# Designing a minibinder against the HI1506-related protein

The target is the HI1506-related protein from Escherichia coli.

Target sequence: MEKVIEITARREGFRRCGVAHSATTKGWPADAFTPEQLAVLKADPMLIMVERDKASGQNDAARGDELAAQLNAERQKDSELTAQLEEER

Starting binder: SNLKLSKRERKTIEVMMPILVAAYLQLEAMAEEAKKNGDKKKQRRVERTASKVLDAHNALDDMLAQ

A model of the two together, with the target as the first chain:
Amino acid sequence: MEKVIEITARREGFRRCGVAHSATTKGWPADAFTPEQLAVLKADPMLIMVERDKASGQNDAARGDELAAQLNAERQKDSELTAQLEEER
Amino acid sequence: SNLKLSKRERKTIEVMMPILVAAYLQLEAMAEEAKKNGDKKKQRRVERTASKVLDAHNALDDMLAQ
Repeated sequence: MEKVIEITARREGFRRCGVAHSATTKGWPADAFTPEQLAVLKADPMLIMVERDKASGQNDAARGDELAAQLNAERQKDSELTAQLEEER
Repeated sequence: SNLKLSKRERKTIEVMMPILVAAYLQLEAMAEEAKKNGDKKKQRRVERTASKVLDAHNALDDMLAQ
């Protein structure tokens, strides 16, 4: 399961752990920071840190999965129609 | 080049940083109260002071990161 860490700063440019953080939420790979650094970032009152599974945090990914399923259903329908025509001669 | 800090010096900086964050948050609250009261002179003065505290905090983080 792939993990991402989202960090949002109370003030644009607030620095912690060698990074100038943004007031706009930024995603980081789970290994961008050491466990000690993650503890510091999580505890800082100037930061909001959220750890997410990559797939669970994306409505666009869920939408894409729905569209893929619809396309697969159309392909199965076309295959079934082709098989029926062959059988009827 | 890297700034070489002793273990004791790193610890001192690490103690100072949360103190500066706390001071910054108090100054932000003070500026917000001045804004609610319409006291623009006080608001601007307090906001400038808050900015200096944040700059000092950021400089300390930069020293640790070297």

All structures and outcomes here are computed predictions, untested by experiment.

## H57→Y

Q: Imagine a mutant that differs only by H57→Y from the reference, meaning the best design so far. How would its affinity compare?

A: Its predicted affinity is far lower, so H57 stays. This second-helix histidine rests against target F14 and hydrogen-bonds to the backbone of target R15. With tyrosine, no reliable binding arrangement emerges, perhaps because the larger ring does not fit.

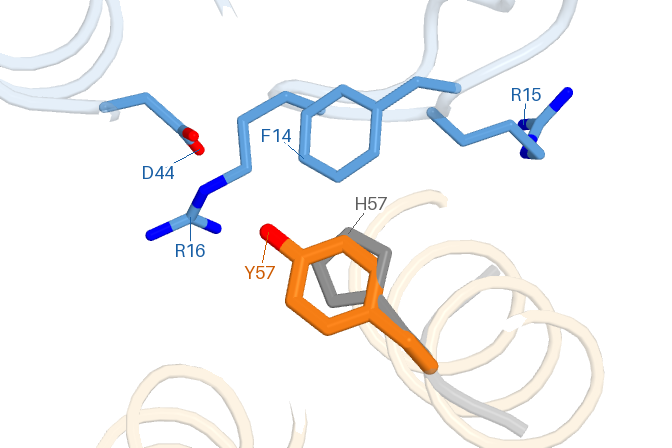
H57→Y overlaid on the reference pose, with the old side chain gray, the new one orange, and target F14, R15, R16 and D44 blue. In every panel, a dashed line is a polar contact in that particular model; the description keeps to bonds found in a majority of the models.

## M17→K

Q: Relative to the reference, is the M17→K mutant a tighter or a looser binder?

A: Much looser, by prediction, and it is dropped. M17, on the binder's first helix, lies against target R16. Lysine leaves the binder's placement uncertain, plausibly because the two positive charges repel.

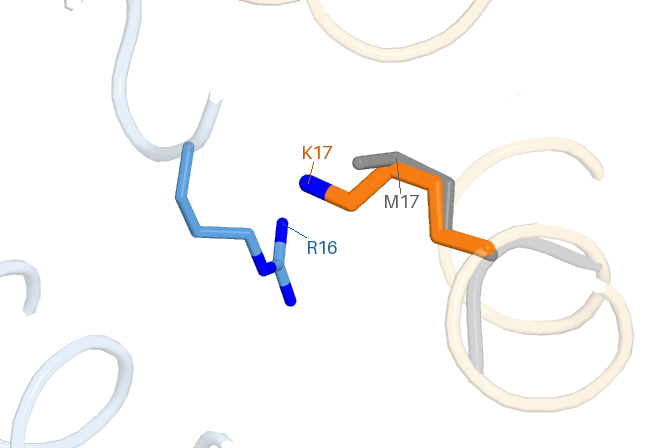
M17→K overlaid on the reference pose beside target R16.

## R48→K

Q: True or false: R48→K would cost the binder some of its binding.

A: False; predicted binding is retained. Neither side chain makes lasting contact with the target from this second-helix position. The reference keeps R48.

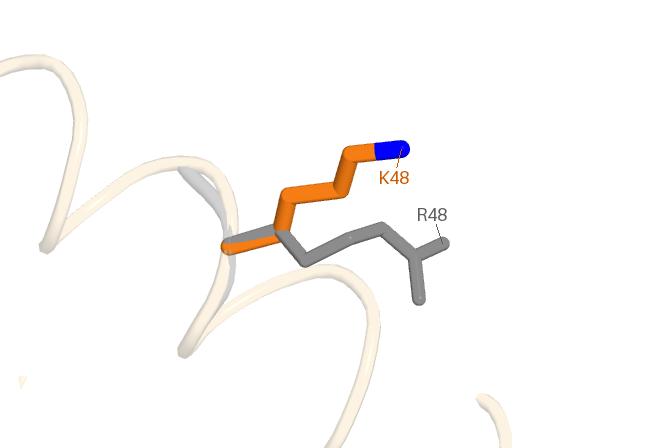
R48→K, with no target residue near enough to show.

## K4→G + D62→E

Q: Would you expect K4→G + D62→E to loosen the binder's hold?

A: No, the modelled hold tightens, and both replacements carry forward. Binder position 4, in a loop, has no stable target contact either way. On the second helix, D62's salt bridge to target R15 gives way to packing by the longer E62. Binder E28 gains a salt bridge to target R75, while binder D61 loses its hydrogen bond to the backbone of target R16. Neither replacement can be credited alone.

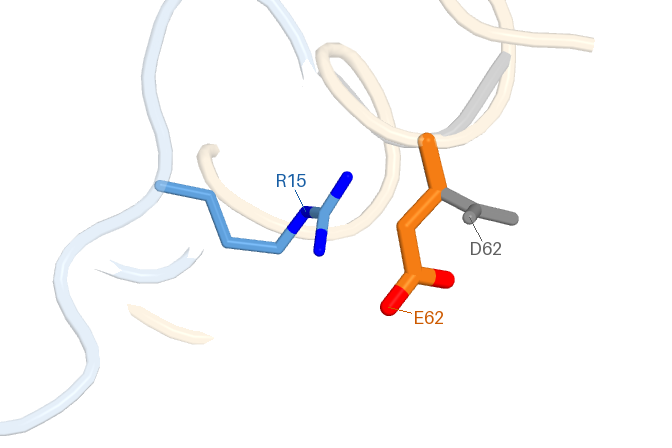
D62→E beside target R15.

## N58→D

Q: Does N58→D strengthen binding?

A: No, predicted binding gets much weaker, with no dependable pose, so N58 stays. This second-helix asparagine touches target R15 and hydrogen-bonds to the backbone of target G13 and R15. Aspartate has a similar shape but lacks the amide's hydrogen-bond donor, which this backbone probably needs.

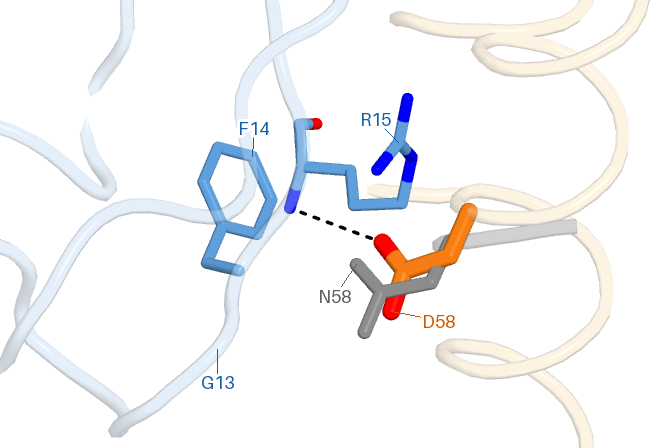
N58→D with target G13, F14 and R15.

## L54→F

Q: Picture the reference with only L54→F changed. How would its affinity compare?

A: Computed affinity is higher, making this the new reference. On the second helix, L54 touches only target F14, whereas F54 reaches target R11, G13, F14 and M46. The broad ring appears to cover this patch more fully. Binder S51 also gains a hydrogen bond to target R11, although binder E28 loses a salt bridge to that arginine and binder H57 loses its bond to the target R15 backbone.

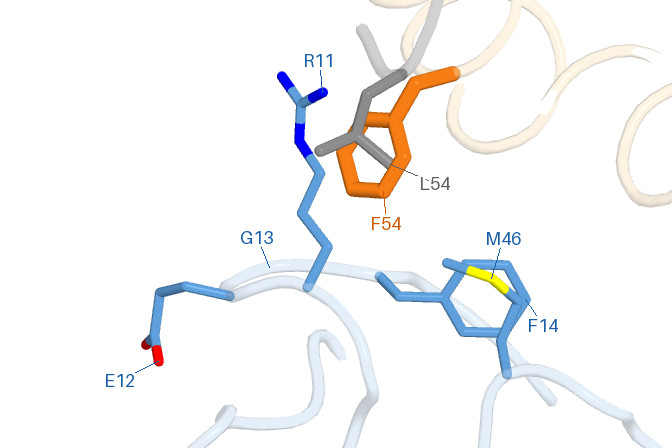
L54→F among target R11, E12, G13, F14 and M46.

## F54→D

Q: Is the F54→D mutant a tighter or a looser binder than the reference?

A: Far looser in the prediction, so F54 remains. Without the ring against target F14 and its neighbours, the binder finds no convincing position. A small, charged side chain is probably costly to bury on this largely nonpolar patch.

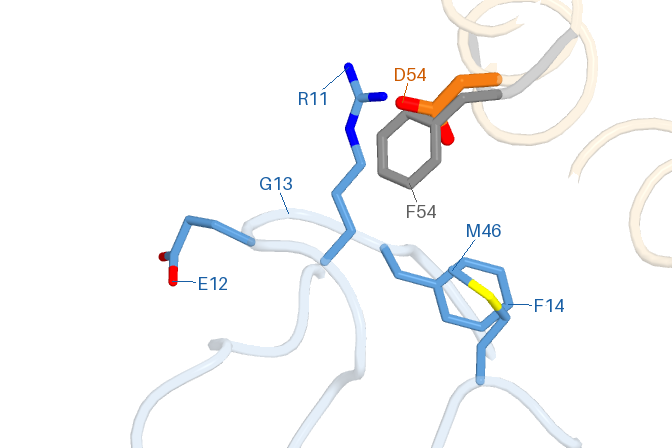
F54→D overlaid on the reference pose near target R11, G13, F14 and M46.

## E62→R

Q: True or false: E62→R would cost the binder some binding.

A: True, much of the predicted binding is lost, and E62 is kept. The glutamate lies against target R15. Arginine would put like charges together, which may explain why no clear complex emerges.

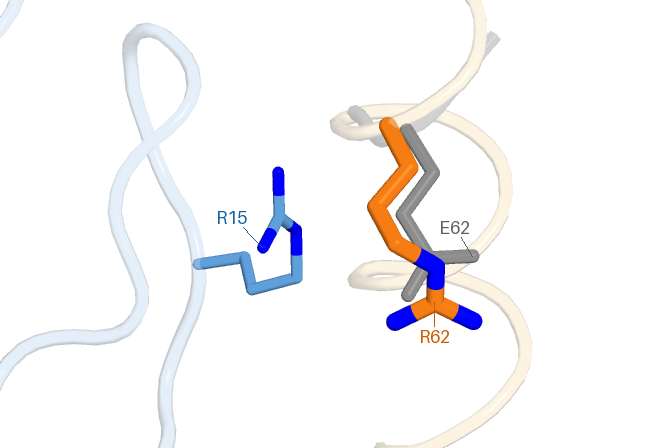
E62→R overlaid on the reference pose beside target R15.

## H57→D

Q: Would you expect H57→D to loosen the hold on the target?

A: No, it tightens the predicted hold and joins the reference. Binder position 57 trades contact with target F14 for a salt bridge to target R16, a charge pairing that likely drives the gain. Binder E62 also forms a salt bridge to target R15, while binder L25 loses touch with target M46.

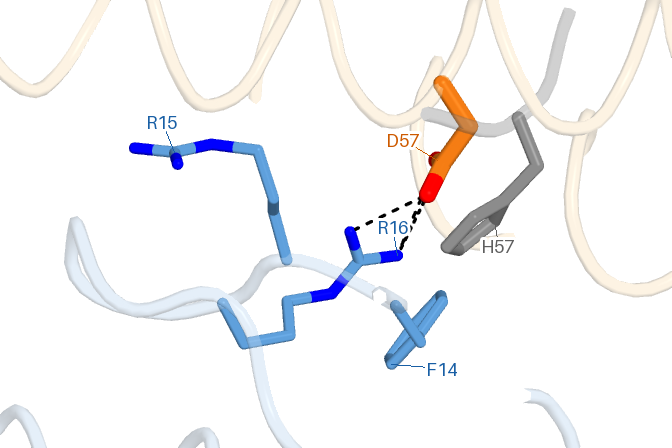
H57→D with target F14, R15 and R16.

## S51→D + N58→I

Q: Does S51→D + N58→I strengthen binding?

A: No, modelled binding gets weaker, and neither replacement is kept. On the second helix, position 51 turns its hydrogen bond with target R11 into a salt bridge. I58 leans on target F14 and R15 but cannot make asparagine's bonds to the backbone. Binder Y24 and F54 lose packing against target R11 and G13 respectively, and binder E62 loses its salt bridge. The missing backbone bonds are a plausible cause, but neither replacement is tested alone.

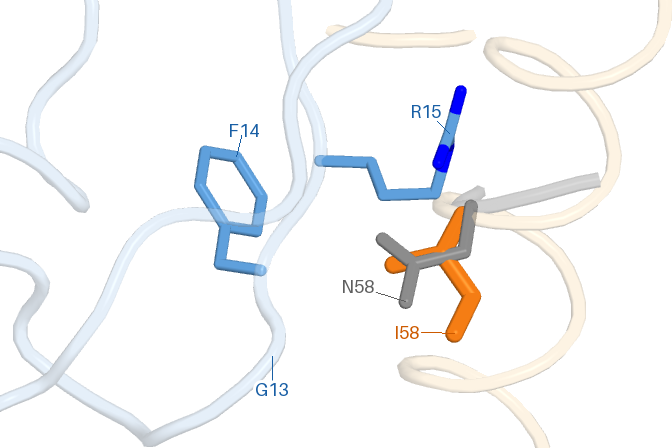
N58→I with target G13, F14 and R15.

## M17→Q

Q: Suppose the only change is M17→Q. How would affinity compare?

A: Predicted affinity is roughly unchanged, and M17 stays. Glutamine lies against target R16 as methionine does, suggesting that a neutral side chain of similar length suffices. A new contact between binder E33 and target T82 brings no evident benefit.

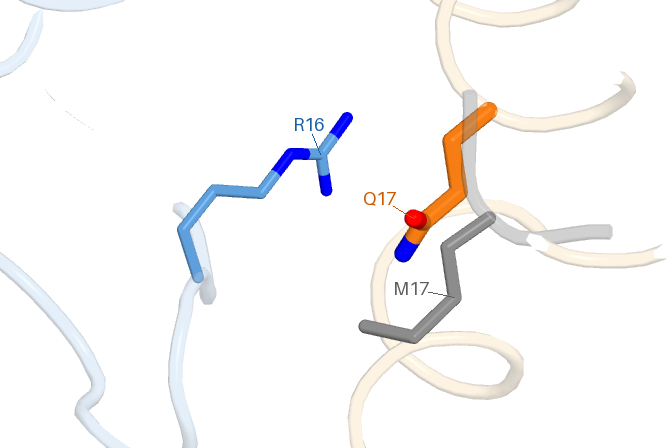
M17→Q beside target R16.

## Y24→L

Q: Relative to the reference, does the Y24→L mutant bind more tightly or more loosely?

A: Neither; computed affinity about matches the reference, which keeps Y24. Leucine at this first-helix position still touches target M46 but gives up tyrosine's hydrogen bond and packing with target R11. Binder F54 also loses contact with target M46. A salt bridge gained between binder E28 and target R11 may compensate.

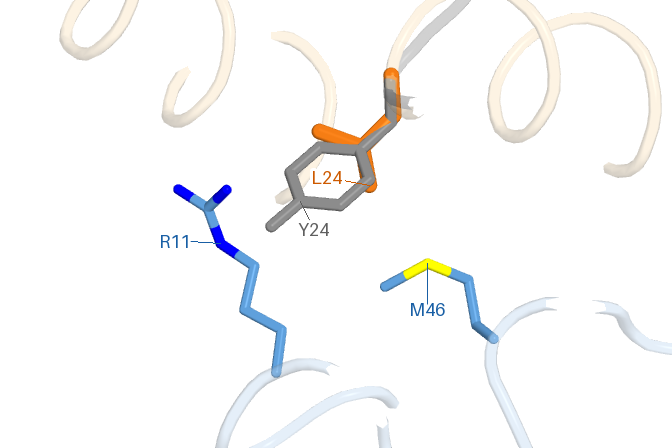
Y24→L with target R11 and M46.

## M17→K on the current reference

Q: True or false: M17→K would cost the current reference some binding.

A: True, predicted binding falls, though less steeply than in the starting design, and M17 stays. K17 still touches target R16 but brings a like charge close, again suggesting repulsion. Binder D61 also loses its salt bridge to target R15.

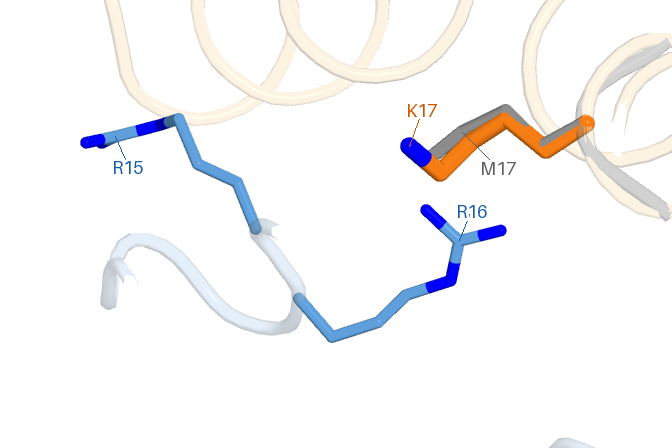
M17→K with target R15 and R16.

## D61→L

Q: Would you expect D61→L to loosen the binder's hold?

A: Yes, the modelled hold loosens greatly, so D61 remains. This second-helix aspartate nestles against target R15 and R16, pairs with the charge of R15, and hydrogen-bonds to the backbone of target C17 and G18. Leucine, being nonpolar, retains only the packing against R15. The binder shifts, and its E62 loses packing against that arginine.

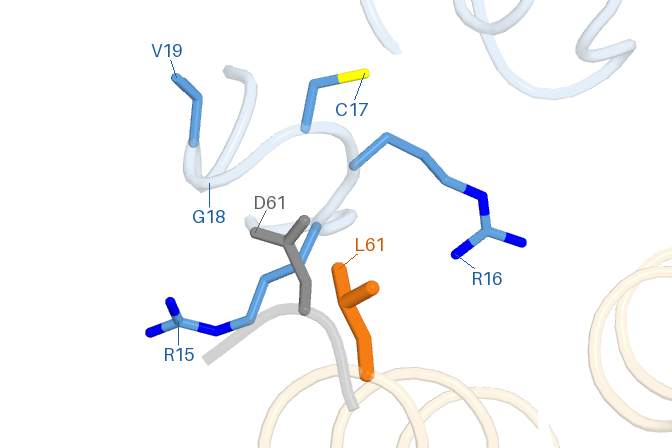
D61→L with target R15, R16, C17, G18 and V19.

## S51→Q

Q: Does S51→Q strengthen binding?

A: No, predicted binding stays about the same, and S51 is retained. Both side chains hydrogen-bond to target R11, so the extra length seems to add little.

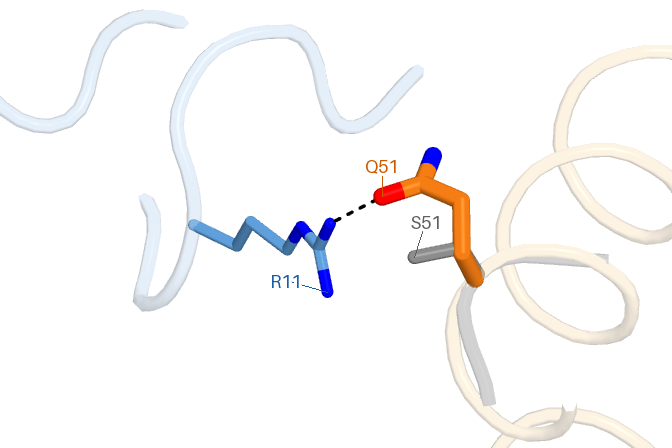
S51→Q beside target R11.

## D61→F

Q: Imagine a mutant differing only by D61→F. How would its affinity compare?

A: Expected affinity is far lower, and the reference stands. The ring touches target R15, R16, C17 and G18 but makes neither aspartate's salt bridge nor its backbone bonds. Binder Y24 also loses its hydrogen bond to target R11. New contacts from binder A29 to target D78, and from binder E32 and E33 to target S79, apparently cannot compensate.

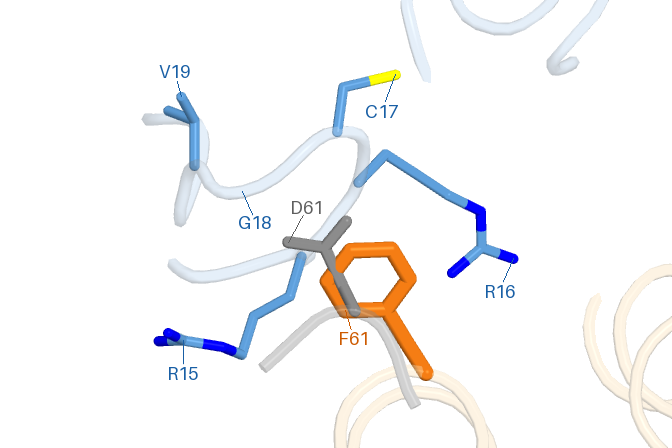
D61→F with target R15, R16, C17, G18 and V19.

## What this target wants from a binder

The best design carries K4→G + L54→F + H57→D + D62→E. It is predicted to bind far better than the start, with a confidently modelled interface.

Final binder: SNLGLSKRERKTIEVMMPILVAAYLQLEAMAEEAKKNGDKKKQRRVERTASKVFDADNALDEMLAQ

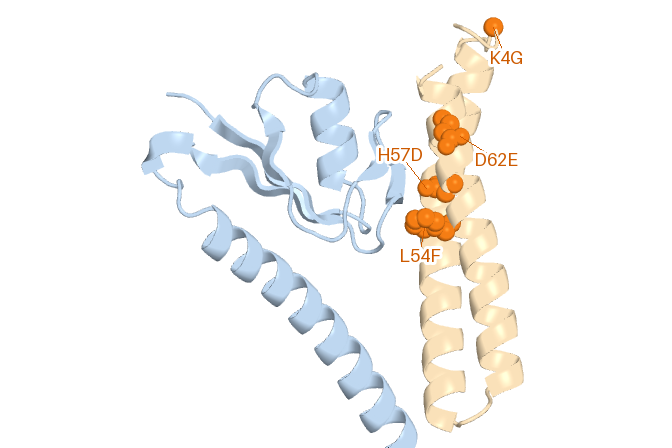
The final complex, with the target pale blue, the binder pale orange and the replaced side chains as orange spheres.

The predictions favor an acidic second helix facing target R15 and R16, with binder D57, D61 and E62 supplying salt bridges. They also favor side chains that bond to the target's backbone, namely binder N58 and D61, and an aromatic ring at binder position 54 against target F14 and M46.

On the first helix, position 17 does best with a neutral side chain. Binder V21 and L25 pack around target P45, and binder E28 pairs with target R10, though none of these three is varied. Binder position 24 tolerates leucine, 48 lysine and 51 glutamine.

The predictions disfavor positive charge at binder positions 17 and 62, aspartate at 54 and 58, tyrosine at 57, and hydrophobic side chains at 61. Even on this arginine-rich surface, negative charge seems to help only where it meets an arginine without sacrificing key packing or backbone hydrogen bonds.